A nanobody against a Bacillaceae BIG2 domain-containing protein

The starting design was a nanobody (VHH) modelled against a BIG2 domain-containing protein from Bacillaceae, sitting mainly on the target's strands and reaching onto nearby loops. All structures and binding effects here were computed, not measured, and may be mistaken. Residues are numbered sequentially along each chain, not by an antibody scheme.

Target sequence: MLSEEYAMLEVGESKIIQAQLKSDWVENDAKFIWESKDQENLTITPMDDSSITIKAIKPGVTHIQVKEQLSGKTKEMKIRVVEK

Starting nanobody: QVQLQESGGGLVQPGGSLRLSCAASGSISSILAMGWYRQTPGNQRELVATISSEGLTLYADSLKGRFTISRENAENTVYLQMNSLKPEDTAIYYCKYIIEERGGDTKKYWGQGTQVTVSS

Co-folded model of the target and the binder:
Amino acid sequence: MLSEEYAMLEVGESKIIQAQLKSDWVENDAKFIWESKDQENLTITPMDDSSITIKAIKPGVTHIQVKEQLSGKTKEMKIRVVEK
Amino acid sequence: QVQLQESGGGLVQPGGSLRLSCAASGSISSILAMGWYRQTPGNQRELVATISSEGLTLYADSLKGRFTISRENAENTVYLQMNSLKPEDTAIYYCKYIIEERGGDTKKYWGQGTQVTVSS
């Protein structure tokens, strides 16, 4: 589902996060649901059906979660944000 | 409320180049991402490239190095430069915009598609 389980970003840095499709179904707009656990500290913006851009706002440790809509499976990714 | 206008498709010989463009107009608060997808008969629409509002780019692994996505900040326009075209690149190419509307809603818009045919 996620290619990475951990990322380190500096405040103000953005990074692309991708999920992989695990089923034979045709790709659609709602195949993955993304959540930032601390939206004030780390924001997410859509890129395409299976990827987002994250932007680091405040120092600390937080997580994003992705849910594969069809299976209900979830994965978390730990994000460490450091000052520049 | 958003209209997409694609251009640049057509017939080209193998090894040739084409540049696709897609301009957005209408009630646009902010563009979050722009991208290109392609589809062949009997297959799913697949990602070619996408670019974020901050300029981060993502390419399909198989196409990296031959295709370049870019945007014109002042014109709400996304481009796809396609070089070293091969017959397997023959497809309908669609642009896609992800736009944050007034009121905070996120909406996805698709172009009508433009045919690219690579044939001797």

The nanobody's CDR2 covered one stretch of strand, with Leu56 and Leu58 against target Ser14, Lys15, Ile16 and Gln18, and Glu54 reaching target Ser14 and Lys55. Binder Ala33, Thr50 and Ser52 surrounded target Met47, while Leu32 and Ile98 met target Pro46. In CDR3, Lys96 and Lys108 formed salt bridges with target Asp49, and framework Gln44 touched target Val26 and Glu27. Each mutant was built on and compared with the incumbent, the best design up to that point. All mutations were in the binder.

The first mutant was Glu54Leu. The CDR2 glutamate had hydrogen-bonded to target Ser14 and formed a salt bridge with Lys55. According to the prediction, the mutation made the binder far worse at holding the target. The mutant could not be placed with confidence. Leucine can form neither interaction, which probably explains the loss.

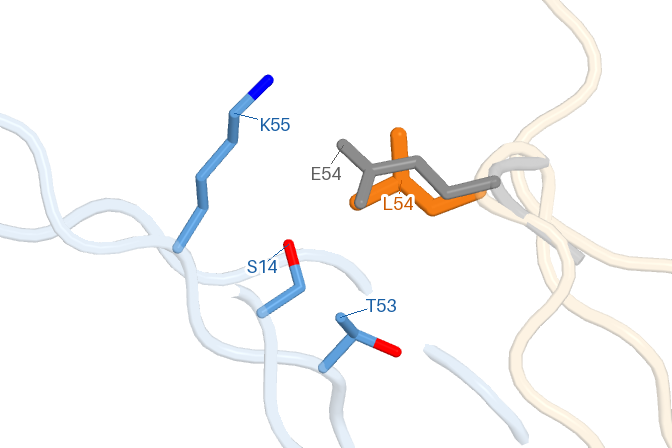
Glu54Leu overlaid on the incumbent's pose near target Ser14, Thr53 and Lys55, with the old side chain gray, the new one orange and target residues blue. The close-ups each come from a single predicted structure, whose polar contacts are dashed; a bond that most other predictions lack is treated as absent in the text.

Ile51Tyr + Leu56Asp changed two CDR2 residues. Ile51 had only grazed target Met47, whereas Leu56 had rested on Ser14, Lys15 and Ile16. The predicted binding outlook was strongly negative, and no reliable complex emerged. A charge beside the target's nonpolar Ile16 may have been costly, but the bulky tyrosine could also have been responsible.

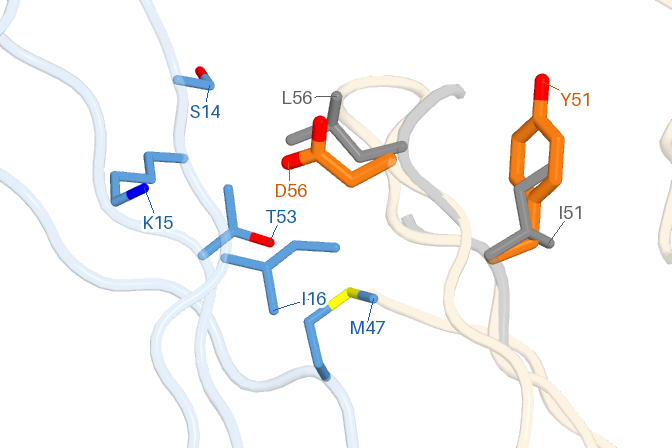
Ile51Tyr + Leu56Asp overlaid on the incumbent's pose, with target Ser14, Lys15, Ile16 and Met47.

Leu56Met + Lys96Tyr replaced that same leucine and the CDR3 lysine paired with target Asp49. Against the target, this mutant was predicted to perform on par with the incumbent, and it was not kept. Met56 retained the leucine's partners. Tyr96 gave up the salt bridge but hydrogen-bonded to the target's Met47 backbone and leaned on Asp48, while binder Ile98 gained contact with Met47. These additions may have offset the lost charge pair.

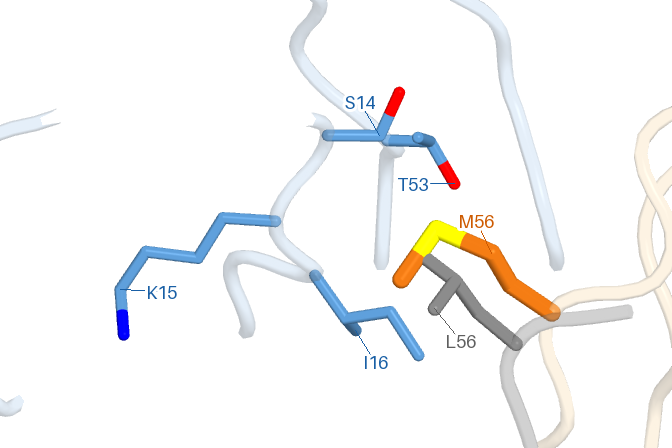
Leu56Met beside target Ser14, Lys15, Ile16 and Thr53.

Next came Leu58Ile + Ile98Asn. Leu58 in CDR2 had lain against target Ile16 and Gln18, and Ile98 in CDR3 against Pro46. For binding, the pair was predicted to be very harmful, leaving the nanobody's position uncertain. Isoleucine branches closer to the backbone than leucine, and asparagine is polar, so either could have spoiled a nonpolar contact.

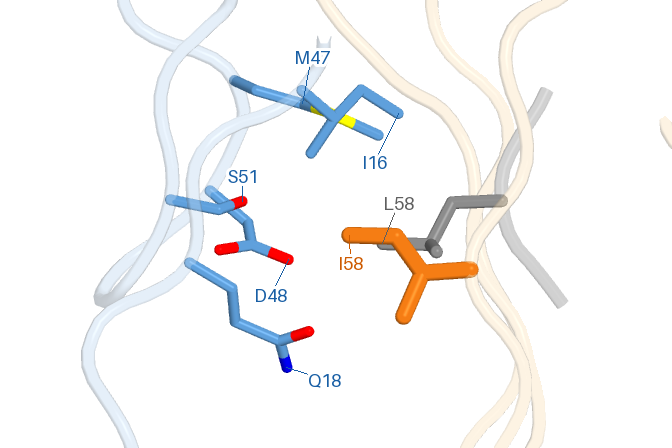
Leu58Ile with target Ile16, Gln18, Met47, Asp48 and Ser51.

Ser52Asn + Thr57Ser altered a CDR2 serine touching target Met47 and a threonine that just brushed Ile16. Predicted recognition of the target improved, and this mutant became the incumbent. Asn52 stayed against Met47 and added a hydrogen bond to target Thr53. Ser57 remained marginal, and binder Leu32 lost its contact with target Thr45. The longer reach of the asparagine amide is a plausible cause of the gain, although neither mutation was tested alone.

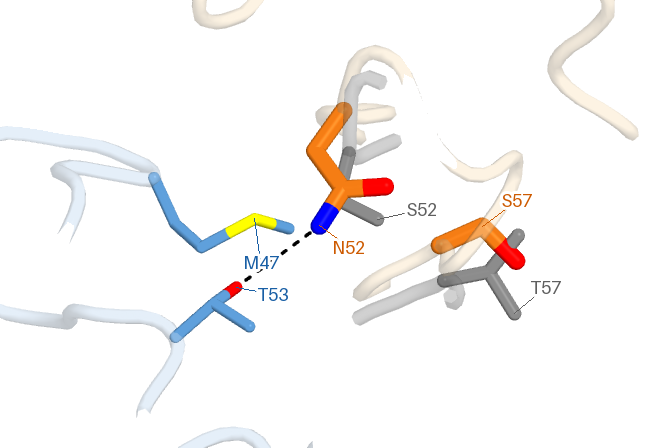
Ser52Asn + Thr57Ser, shown with target Met47 and Thr53.

Ile51Val shortened the CDR2 residue at the fringe of target Met47. With this mutation, the nanobody was expected to bind about as strongly, so the incumbent stood. Val51 made no consistent contact with the target, suggesting that the isoleucine's light touch had contributed little.

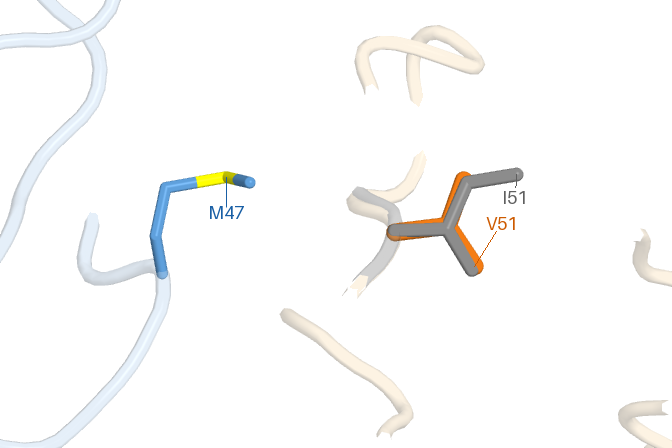
Ile51Val near target Met47.

Leu56Ser + Leu58Arg replaced both CDR2 leucines, which together had covered target Ser14, Ile16 and Gln18. The prediction had this mutant holding the target far less well, with no dependable binding arrangement. A small polar residue and a long charged one probably made a poor cover for Ile16, though their separate effects are unknown.

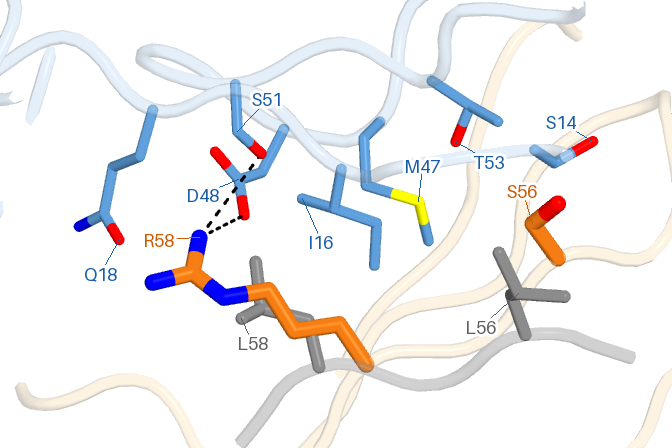
Leu56Ser + Leu58Arg with nearby target residues including Ser14, Ile16 and Gln18.

Leu32Asn + Thr106Asn changed a CDR1 leucine resting on target Pro46 and a CDR3 threonine with no lasting target contact. The computed outlook for binding was positive, and both mutations were carried forward. Asn32 kept the contact with Pro46, and Asn106 now met the proline too. Enclosing that ring more fully may have helped, but the credit cannot be divided between the two.

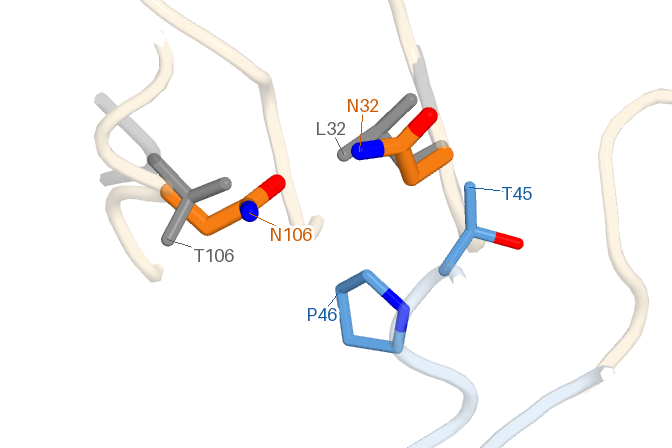
Leu32Asn + Thr106Asn beside target Thr45 and Pro46.

Lys96Gln + Lys108Ile removed both CDR3 charges paired with target Asp49. Lys108 had also been close to a like charge, target Lys31. The mutant was predicted to perform far worse than the incumbent, and its placement was unresolved. Any relief from repulsion was probably outweighed by leaving Asp49 without either salt bridge.

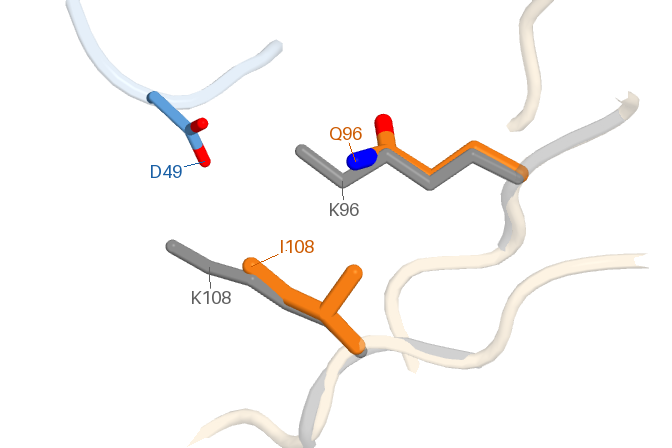
Lys96Gln + Lys108Ile overlaid on the incumbent's pose at target Asp49.

Asn52Thr + Glu54Asp shortened two CDR2 side chains. Asn52 had touched target Met47 and bonded to Thr53, while Glu54 had engaged Ser14 and Lys55. The modelled effect on binding was severely harmful, and no trustworthy pose was found. Aspartate preserves the charge and threonine can still form hydrogen bonds, so one or both may simply have fallen short of their partners.

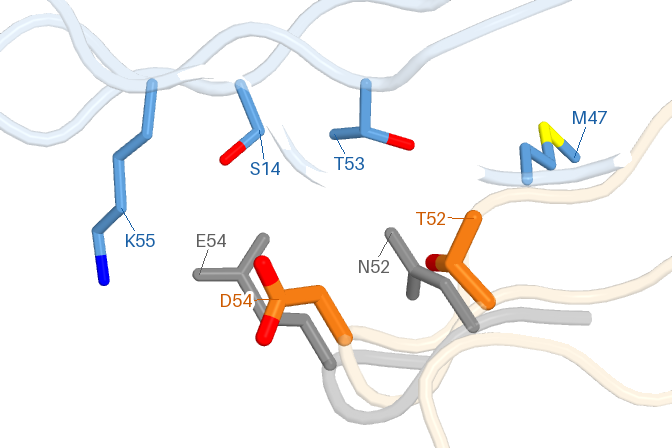
Asn52Thr + Glu54Asp with target Ser14, Met47, Thr53 and Lys55.

Lys96Arg exchanged the CDR3 lysine bridged to target Asp49 for another basic residue. Recognition of the target was predicted to improve, making this the new incumbent. Arg96 formed salt bridges with both Asp48 and Asp49. Target Asp48 also gained a hydrogen bond from framework Tyr37 and a contact with framework Leu47. Arginine's broad guanidinium group seems to have suited the adjacent carboxylates, spanning a pair where lysine had engaged only one.

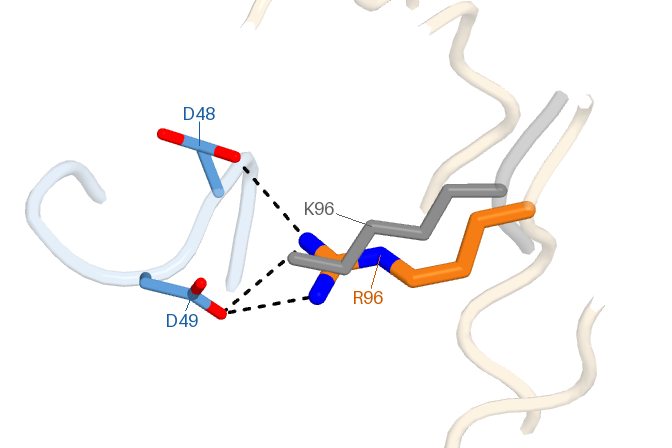
Lys96Arg facing target Asp48 and Asp49.

Asn32Leu + Asn52Thr restored the original CDR1 leucine and put threonine in CDR2. In the incumbent, Asn32 had touched target Thr45 and Pro46, and Asn52 had engaged Met47 and Thr53. So mutated, the nanobody was expected to bind much less strongly. Leu32 kept the same partners, but Thr52 contacted Met47 without bonding to Thr53. Binder Leu58 also lost target Ile16, and Asn106 lost Pro46. Since earlier incumbents had tolerated Leu32, threonine is the likelier cause, though it was not isolated.

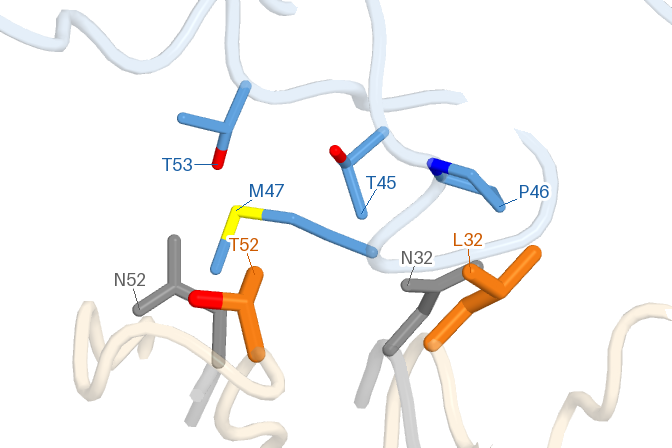
Asn32Leu + Asn52Thr with target Thr45, Pro46, Met47 and Thr53.

Asn52Ile + Leu58Phe changed the asparagine at target Met47 and Thr53 and the leucine over Ile16 and Gln18. By the prediction, the binder became far worse at holding the target, and it had no convincing docked position. Isoleucine cannot supply the side-chain hydrogen bond to Thr53, and the phenyl ring may have been too large for the leucine's place.

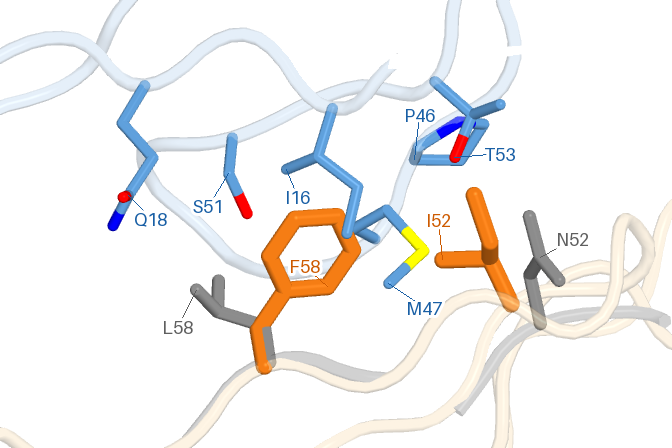
Asn52Ile + Leu58Phe overlaid on the incumbent's pose, with target Ile16, Gln18, Met47 and Thr53.

Glu54Ser trimmed the CDR2 glutamate that had bonded to target Ser14 and lain along Lys55 in a salt bridge. The predicted binding outlook was negative. Ser54 made no stable target contact, and binder Gln44 lost its contact with target Asn28. Taken with the leucine result, this suggests that the position needed a polar group with enough reach, and probably a negative charge.

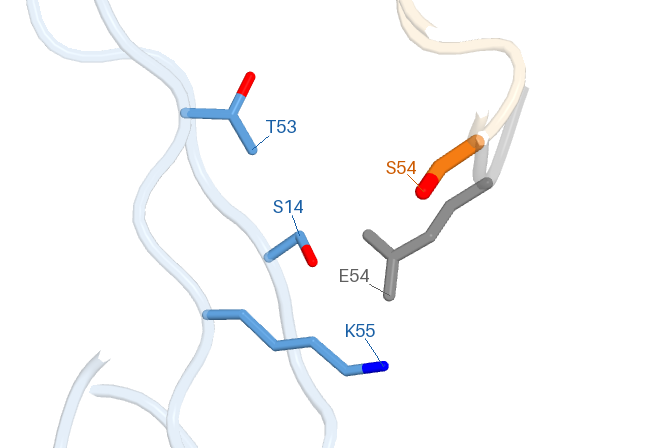
Glu54Ser near target Ser14, Thr53 and Lys55.

Leu58Val + Arg96Val put valine in place of the leucine on target Ile16 and Gln18 and the arginine bridging Asp48 and Asp49. The mutant's computed performance fell far below the incumbent's, and the complex could not be modelled reliably. Val96 offered neither arginine's charge nor tyrosine's hydrogen bond, and Val58 may have been too short to cover Ile16.

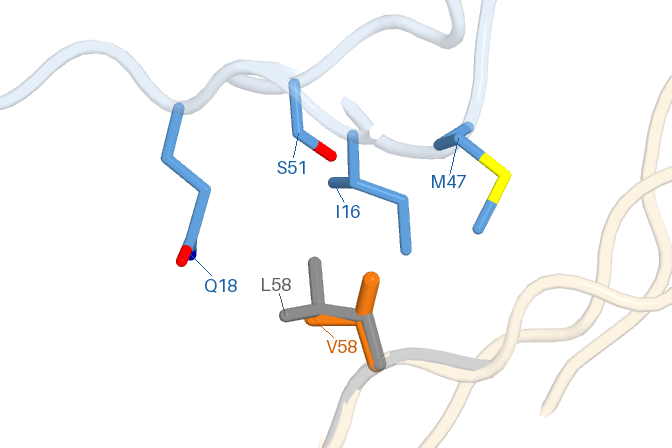
Leu58Val overlaid on the incumbent's pose, with target Ile16, Gln18, Met47 and Ser51.

Leu56Met was then made alone, where the CDR2 leucine had rested on target Ser14 and Ile16. It was predicted to be inconsequential for binding and was not adopted. Met56 kept both contacts and added Lys15. A flexible nonpolar chain of similar size apparently did the same job as leucine.

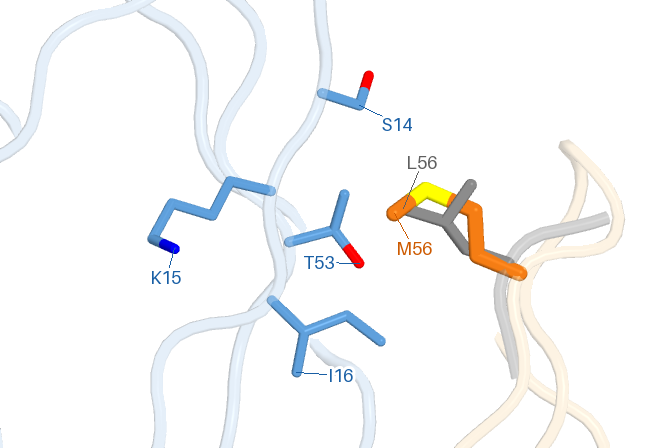
Leu56Met against target Ser14, Lys15, Ile16 and Thr53.

Leu56Phe placed an aromatic ring at that same site over target Ser14 and Ile16. Predicted recognition was poorer than in the incumbent. Phe56 kept those partners and also reached target Met47 and Thr53, but binder Leu58 lost its contact with Ile16. The ring may have gained its extra contacts by crowding its neighbor, a reminder that touching more residues need not mean fitting better.

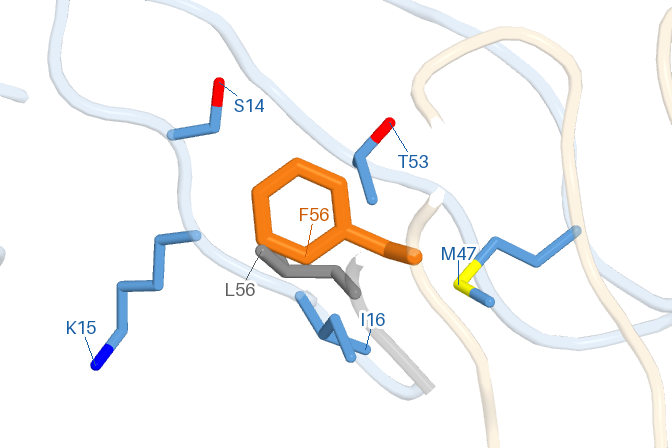
Leu56Phe with target Ser14, Lys15, Ile16, Met47 and Thr53.

The best design overall was therefore the Lys96Arg mutant, carrying Leu32Asn + Ser52Asn + Thr57Ser + Lys96Arg + Thr106Asn relative to the start. It was predicted to bind far better than the starting nanobody, although confidence in its modelled interface was only moderate.

Final nanobody: QVQLQESGGGLVQPGGSLRLSCAASGSISSINAMGWYRQTPGNQRELVATINSEGLSLYADSLKGRFTISRENAENTVYLQMNSLKPEDTAIYYCRYIIEERGGDNKKYWGQGTQVTVSS

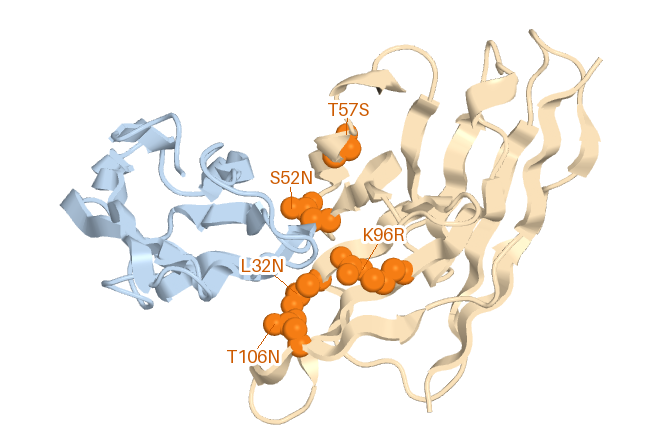
The whole final complex, with the target pale blue, the binder pale orange and side chains that differ from the start as orange spheres.

The predictions favored a binder that met the target's Asp48 and Asp49 with positive charge, best supplied by Arg96 alongside Lys108, with framework Tyr37 and Leu47 also at Asp48. Tyrosine at 96 appeared tolerable, but mutants with glutamine or valine there, each carrying a second mutation, fared badly. On the CDR2 side, the predictions favored glutamate at 54 for target Ser14 and Lys55, and asparagine at 52 to lie against Met47 while bonding to Thr53. Around target Pro46, they favored Asn32 and Asn106 together, with Ile98 retained.

Over target Ile16, the preference was for medium-sized nonpolar side chains: leucine or methionine at 56 and leucine at 58. Position 51 accepted valine as readily as isoleucine. The clearest things to avoid were a nonpolar or short neutral residue at 54, an aromatic ring at 56, and removing both charges facing Asp49. The predictions also argued against threonine or isoleucine at 52, polar residues at 56 and replacing Leu58, though that evidence came only from double mutants.